The surface this binder is to cover lies on an LEA type 2 family protein from Cryomorphaceae. It consists of a largely nonpolar helical stretch, together with strand and loop residues that mix hydrophobic and charged side chains. The binder is a helical minibinder of 94 residues.

Target sequence: MQTFLRSKALFPLLSLVLLLTSCTYENVDVEDVTGVKIQKLDKNGISFTAKLKINNPNNYKIHITSTDADLFLDGRKAGKAELENKMVIPANFNDEIEAKVRTDFEGGSLQLIPIILGAAVSKRVSLQAKGTLKARSFIIGQKFDFDYSHEAKF

Starting binder: SMQDEPSKMLDDIMKDGSEEIFKVMQESLEVEVDKIQEEKKEYKVLLKTDKELAKIYKKNIKRKEKFIDKKLENFKKNGGSVKAVKKLRKKLHQ

Folding the sequences together gives this model.
């Protein structure tokens, strides 16, 4: 959670009152997607893990409670990206965290067959996850948009 | 180990052996070959107008040709039409 109220002109007493009355996340970033490993790929779907470099400077942990995102393989929509692990971003955290993602291919689409041929040749695929997530602390819940892409090797 | 997961998936799909699966793969390859031929036309124009950009185009076209050749070979290996592969390979390298 990023705040724009970093000015030294912010009054100490007013800042304290605003913090007590305005419960928002500050300066939480996904700084990098440092690795993606495909765990399973078959005609029914794909499972992968992603390592995310996350900075949470807050004194409280943040729970990722739900996602509503699409997975794209080489630019073609494959299905919904479902988060399989409970993601909790610890307080005062600046390190890597792992997301486990599963996508069931929608309708067994013949459109994915050309992508699989390309991946069989190159031994890699471009993964893109785009959508929204909901995050919650003990104080407040918020919804965030995201659009991350990474090339994965088999 | 996740080695060859897309190869396993391709093999599983090709076991169905449906004419529709082979047709989808072949049509996709035909589109890729056609796109390369359009890029080659653009390259020929660039040779006359911007030789440095033309060099970049040529390098990219050669990379794509190599990749499509590998796809054509893999398609043939998995039961794709030998005649179609031969025709597409000729067109690819025109």
């Amino acid at each position: 959670m990023q705040t724009f109220l970093r000015s030294k002109a912010l009054f100490p007493l007013l800042s304290l009152v605003l913090l007590l009355t305005s419960c928002t996340y500050e300066n939480v970033d996904v700084e990098d997607v440092t690795g993606v490993k495909i765990q399973k790929l078959d005609k029914n779907g794909i499972s992968f893990t992603a390592k995310l470099k996350i900075n949470n400077p807050n004194n409280y942990k943040i729970h990722i409670t739900s996602t509503d995102a699409d997975l794209f393989l080489d630019g073609r929509k494959a299905g919904k990206a479902e988060l399989e692990n409970k993601m909790v971003i610890p307080a005062n955290f600046n390190d890597e965290i792992e997301a486990k993602v599963r996508t069931d291919f929608e309708g067994g689409s013949l459109q994915l067959i050309p992508i699989i041929l390309g991946a069989a040749v190159s031994k890699r695929v471009s993964l893109q996850a785009k959508g929204t997530l909901k995050a919650r602390s003990f104080i407040i819940g918020q919804k965030f948009d995201f659009d991350y892409s990474h090339e994965a090797k088999f | 180990s996740m080695q060859d997961e897309p190869s396993k998936m391709l093999d599983d799909i090709m076991k169905d052996g449906s004419e529709e699966i082979f047709k989808v793969m072949q049509e996709s390859l035909e589109v890729e070959v056609d796109k390369i031929q359009e890029e080659k036309k653009e390259y020929k124009v660039l040779l006359k107008t911007d030789k440095e950009l033309a060099k970049i185009y040529k390098k990219n076209i050669k990379r794509k040709e190599k990749f499509i050749d590998k796809k054509l070979e893999n398609f043939k290996k998995n039961g794709g039409s030998v005649k179609a592969v031969k025709k597409l390979r000729k067109k690819l390298h025109q």

All structures and outcomes here are computed predictions, untested by experiment. Each trial mutates the best binder so far, called the incumbent.

### Trial 1: positions 6, 25 and 75

As a result of P to Y at position 6, M to G at 25 and F to I at 75, predicted affinity decreases. Neither design docks convincingly, so contacts cannot explain the difference. The starting design remains the incumbent.

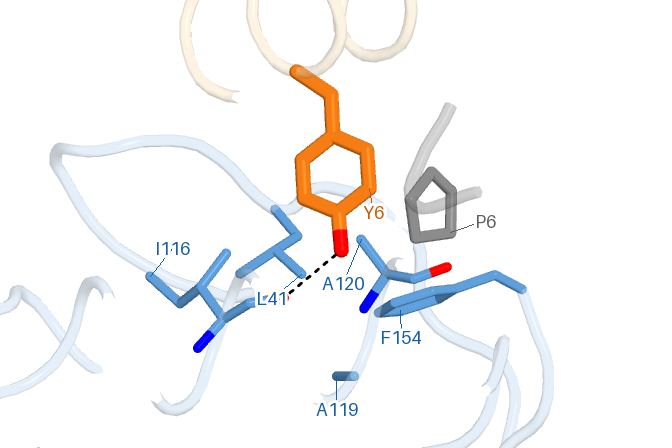
P to Y at 6 near target L41, A120 and F154, with the old side chain gray, the new orange and target residues blue. These views use one predicted model apiece and draw its polar contacts as dashes; a bond that most other predictions lack is treated as absent in the text.

### Trial 2: positions 2, 5 and 37

Against the incumbent, the variant with M to L at position 2, E to Q at 5 and Q to R at 37 wins by far on predicted affinity. A well-defined complex appears: binder L2 rests against target I38 and F154, and binder Q5 hydrogen-bonds to the backbone of target L41. Binder R37 makes no lasting contact. The first two plausibly anchor helix 1, though neither is tested alone. All three carry forward.

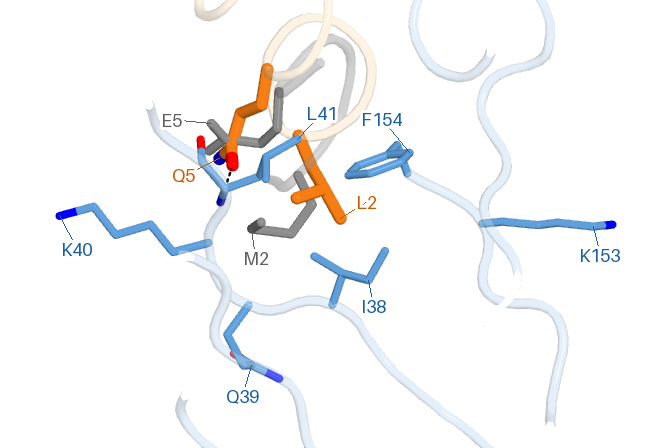
M to L at 2 and E to Q at 5, near target I38, L41 and F154.

### Trial 3: positions 5, 10 and 29

Next come Q to K at position 5, L to K at 10 and L to F at 29. Predicted verdict: a greatly impaired binder. The incumbent's two leucines meet target L117, whereas the variant has no reliable placement. A charge on that nonpolar patch is one possible cause.

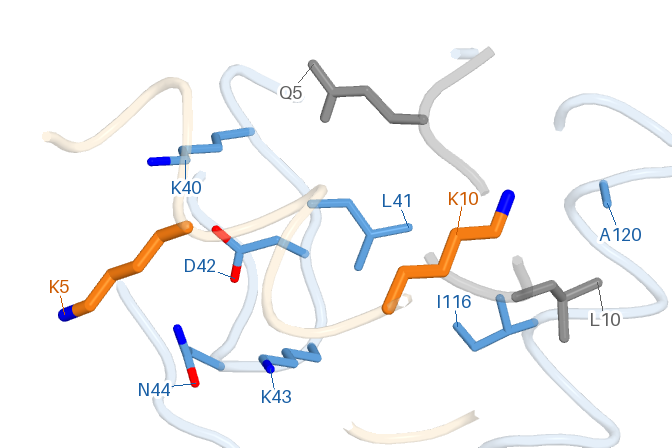
L to K at 10 and Q to K at 5, near target L41 and I116.

### Trial 4: position 21

According to the model, I to T at position 21 likely enhances binding. Both side chains reach from helix 2 to target L110 and I113, so the contacts do not explain why the smaller, more polar threonine does better. It joins the incumbent.

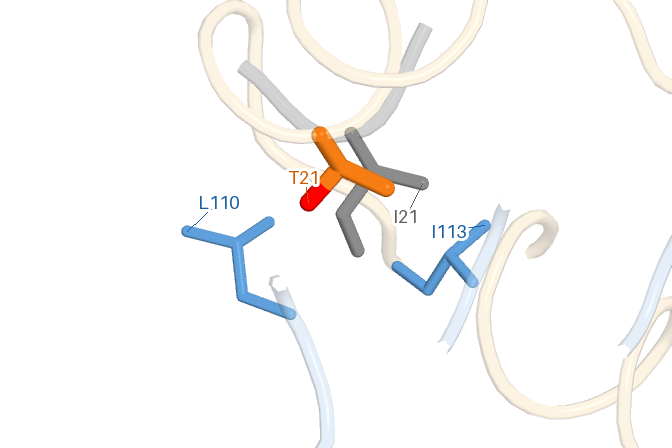
I to T at 21, near target L110 and I113.

### Trial 5: positions 10, 25 and 75

With L to M at position 10, M to E at 25 and F to L at 75, predicted affinity falls sharply. All three original residues touch target L117, binder F75 only lightly, and binder M25 also meets target I113. Docking becomes uncertain, perhaps because burying glutamate against nonpolar side chains is costly.

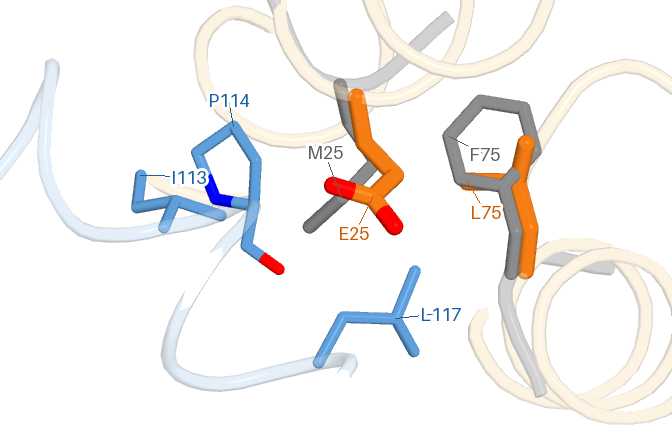
M to E at 25 and F to L at 75, near target I113 and L117.

### Trial 6: positions 9, 20 and 25

The variant with M to V at position 9, E to L at 20 and M to D at 25 loses heavily on predicted affinity. In the incumbent, M9 nestles among target L41, D42, K43, F105 and I116, while binder E20 grazes target L110. No clear complex survives. Valine may underfill the pocket, and position 25 again receives a charge.

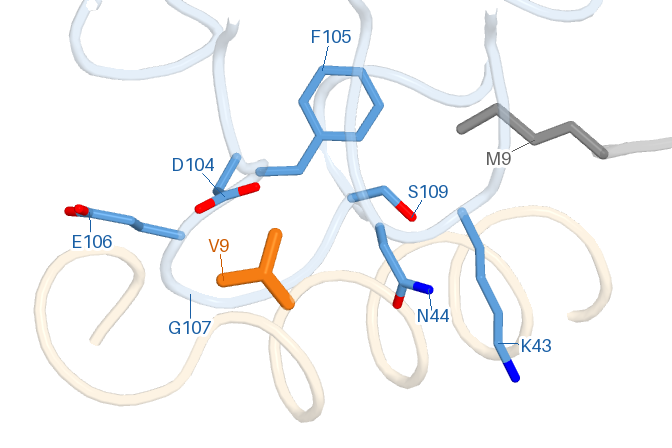
M to V at 9, near target K43 and F105.

### Trial 7: positions 7, 8 and 9

Here the mutations are S to G at position 7, K to D at 8 and M to F at 9. Predicted verdict: a much weaker binder, without a dependable pose. Beforehand, binder S7 brushes target A120 and K123, and binder K8 has no regular partner. Glycine may loosen helix 1, and a rigid ring may not fit methionine's pocket.

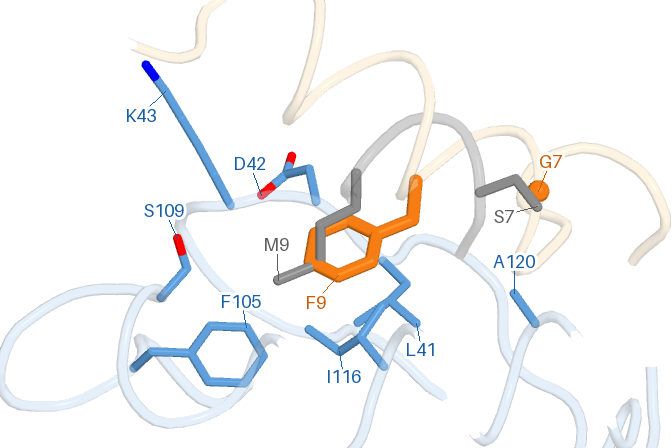
M to F at 9 and S to G at 7, near target L41, F105 and A120.

### Trial 8: positions 2, 5 and 14

The model suggests that L to E at position 2, Q to E at 5 and M to V at 14 greatly diminish binding. Binder E2 lets go of target I38 and F154, and binder E5 touches target L41 without the hydrogen bond. Position 14 loses a faint contact with target I113. A new salt bridge from binder D4 to target K123 apparently cannot compensate.

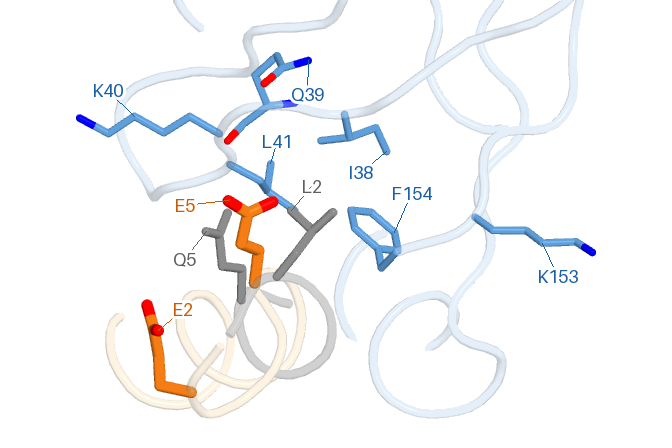
Q to E at 5 and L to E at 2, near target I38, L41 and F154.

### Trial 9: positions 2, 20 and 71

Following L to V at position 2, E to K at 20 and K to R at 71, predicted affinity drops steeply. The incumbent's K71 lies against target L117 and its E20 skims target L110, but the variant cannot be placed reliably. Valine may be too short to span target I38 and F154, although the other mutations could contribute.

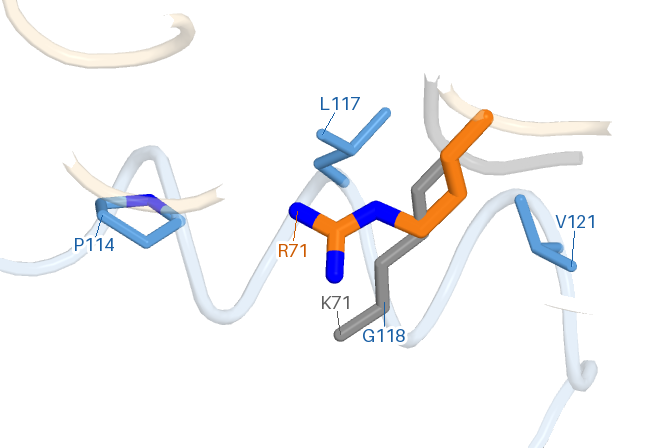
K to R at 71, near target L117 and V121.

### Trial 10: positions 3, 12 and 74

Against the incumbent, the variant with Q to L at position 3, D to Q at 12 and N to V at 74 loses badly on predicted affinity. Positions 3 and 74 still touch target F154 and L117 respectively, and position 12 stays free. Hydrogen bonding to target K123 shifts from binder position 3 to S7. Binder T21 and V24 lose target L110 and P114, suggesting that helix 2 sits less snugly.

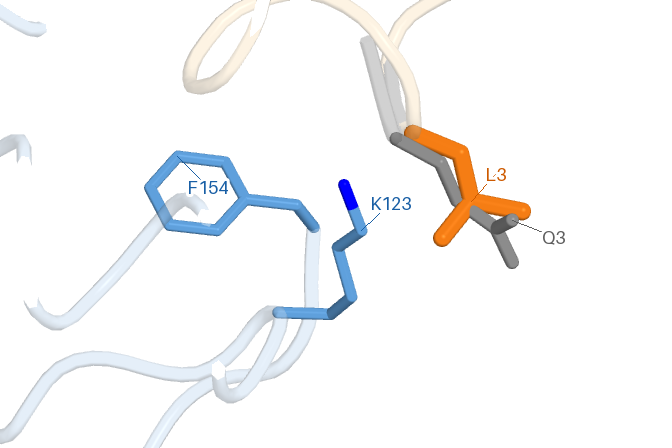
Q to L at 3, near target K123 and F154.

### Trial 11: positions 2, 9 and 13

Consider L to Q at position 2, M to F at 9 and I to W at 13. Predicted verdict: a severely impaired binder. Its placement is unresolved. Glutamine puts a polar group at a hydrophobic contact, while the rings may crowd the methionine pocket and the spot where binder I13 meets target I113.

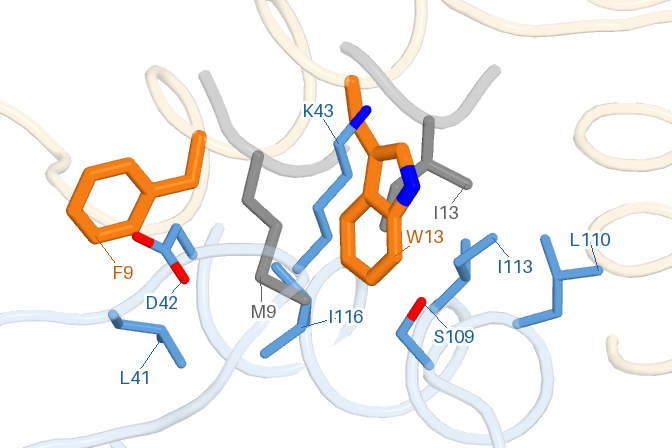
M to F at 9 and I to W at 13, near target L41, I113 and I116.

### Trial 12: position 9

From what the model says, M to I at position 9 likely diminishes binding a great deal. Isoleucine keeps target L41, D42 and I116 but loses K43 and F105, and binder V24 leaves target P114. This single mutation suggests that hydrophobicity is not enough: the pocket favors a long, flexible, unbranched chain, consistent with the valine and phenylalanine trials.

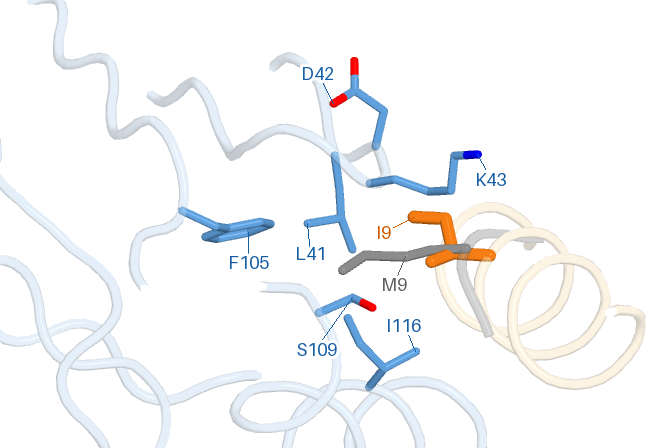
M to I at 9, near target L41, K43, F105 and I116.

### Trial 13: positions 8, 25 and 64

As a result of K to D at position 8, M to F at 25 and K to R at 64, predicted affinity increases. Binder F25 keeps target I113 but gives up L117, while binder R64 on helix 3 newly reaches target V121. Position 8 remains unengaged. Elsewhere, binder D12 and E32 gain packing against target K43 and L117, though some contacts lapse, including binder Q3's hydrogen bond. Wider coverage of the target helix may explain the gain, but no mutation earns sole credit. All three carry forward.

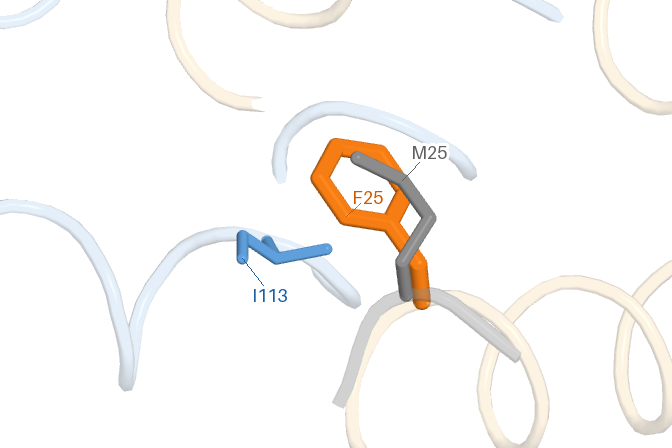
M to F at 25, near target I113.

### Trial 14: position 3

The variant with Q to E at position 3 ties with the incumbent on predicted affinity. These similarly shaped side chains both lean on target F154, so the charge seems tolerated. The incumbent keeps Q3.

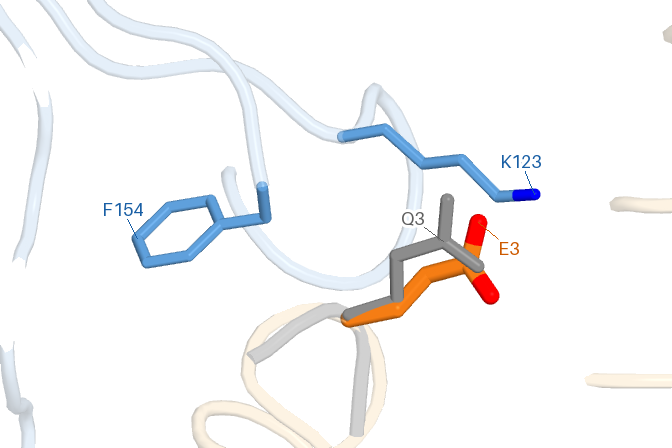
Q to E at 3, near target K123 and F154.

### Trial 15: position 29

The mutation is L to H at position 29. Predicted verdict: a far poorer binder. Leucine lies against target L117, whereas the histidine variant finds no settled pose. A polar ring probably matches that aliphatic surface badly.

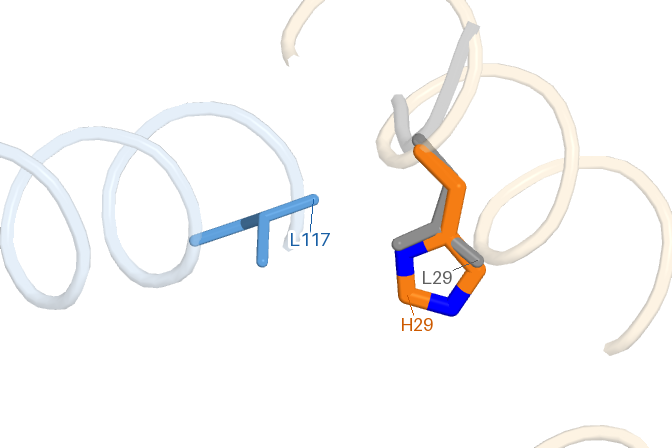
L to H at 29, near target L117.

### Trial 16: positions 10, 32 and 64

In the model, L to P at position 10, E to D at 32 and R to K at 64 likely weaken binding severely. The incumbent's L10 covers target I116 and L117, its E32 meets target L117 and V121, and its R64 also touches V121. The variant has no trustworthy pose. Proline may break helix 1, and the shorter aspartate and lysine may lack reach.

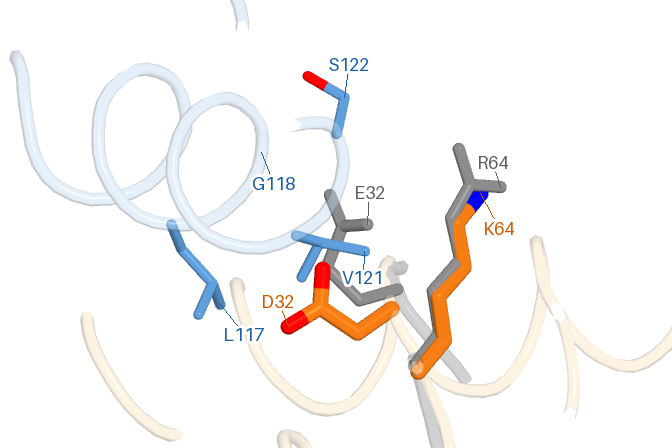
E to D at 32 and R to K at 64, near target L117 and V121.

### What the target wants

The best design comes from trial 13 and is predicted to bind far better than the start. Its accumulated mutations give L2, Q5, D8, T21, F25, R37 and R64.

Final binder: SLQDQPSDMLDDIMKDGSEETFKVFQESLEVEVDKIREEKKEYKVLLKTDKELAKIYKKNIKRREKFIDKKLENFKKNGGSVKAVKKLRKKLHQ

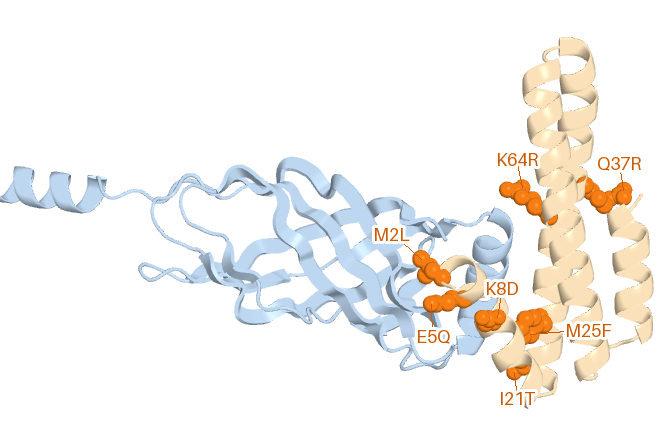
The final complex, with the target pale blue, the binder pale orange and side chains that differ from the start as orange spheres.

On binder helix 1, the predictions favor leucine at position 2 against target I38, glutamine at 5 to hydrogen-bond with the backbone of target L41, and especially methionine at 9 in the pocket. Binder L10 and I13 cover the target helix, and binder D12 forms a salt bridge with target K43.

On helix 2, they favor threonine at 21 beside target L110, a large nonpolar residue at 25 against target I113, and leucine at 29 against target L117. Binder E32, R64 and F67 gather around target V121, whose backbone hydrogen-bonds with binder R63.

The predictions argue most directly against isoleucine at 9 and histidine at 29. Combined mutations also caution against polar or shorter residues at 2, rings at 9, charges at 5, 10 or 25, and glycine or proline substitutions within the contacting helices.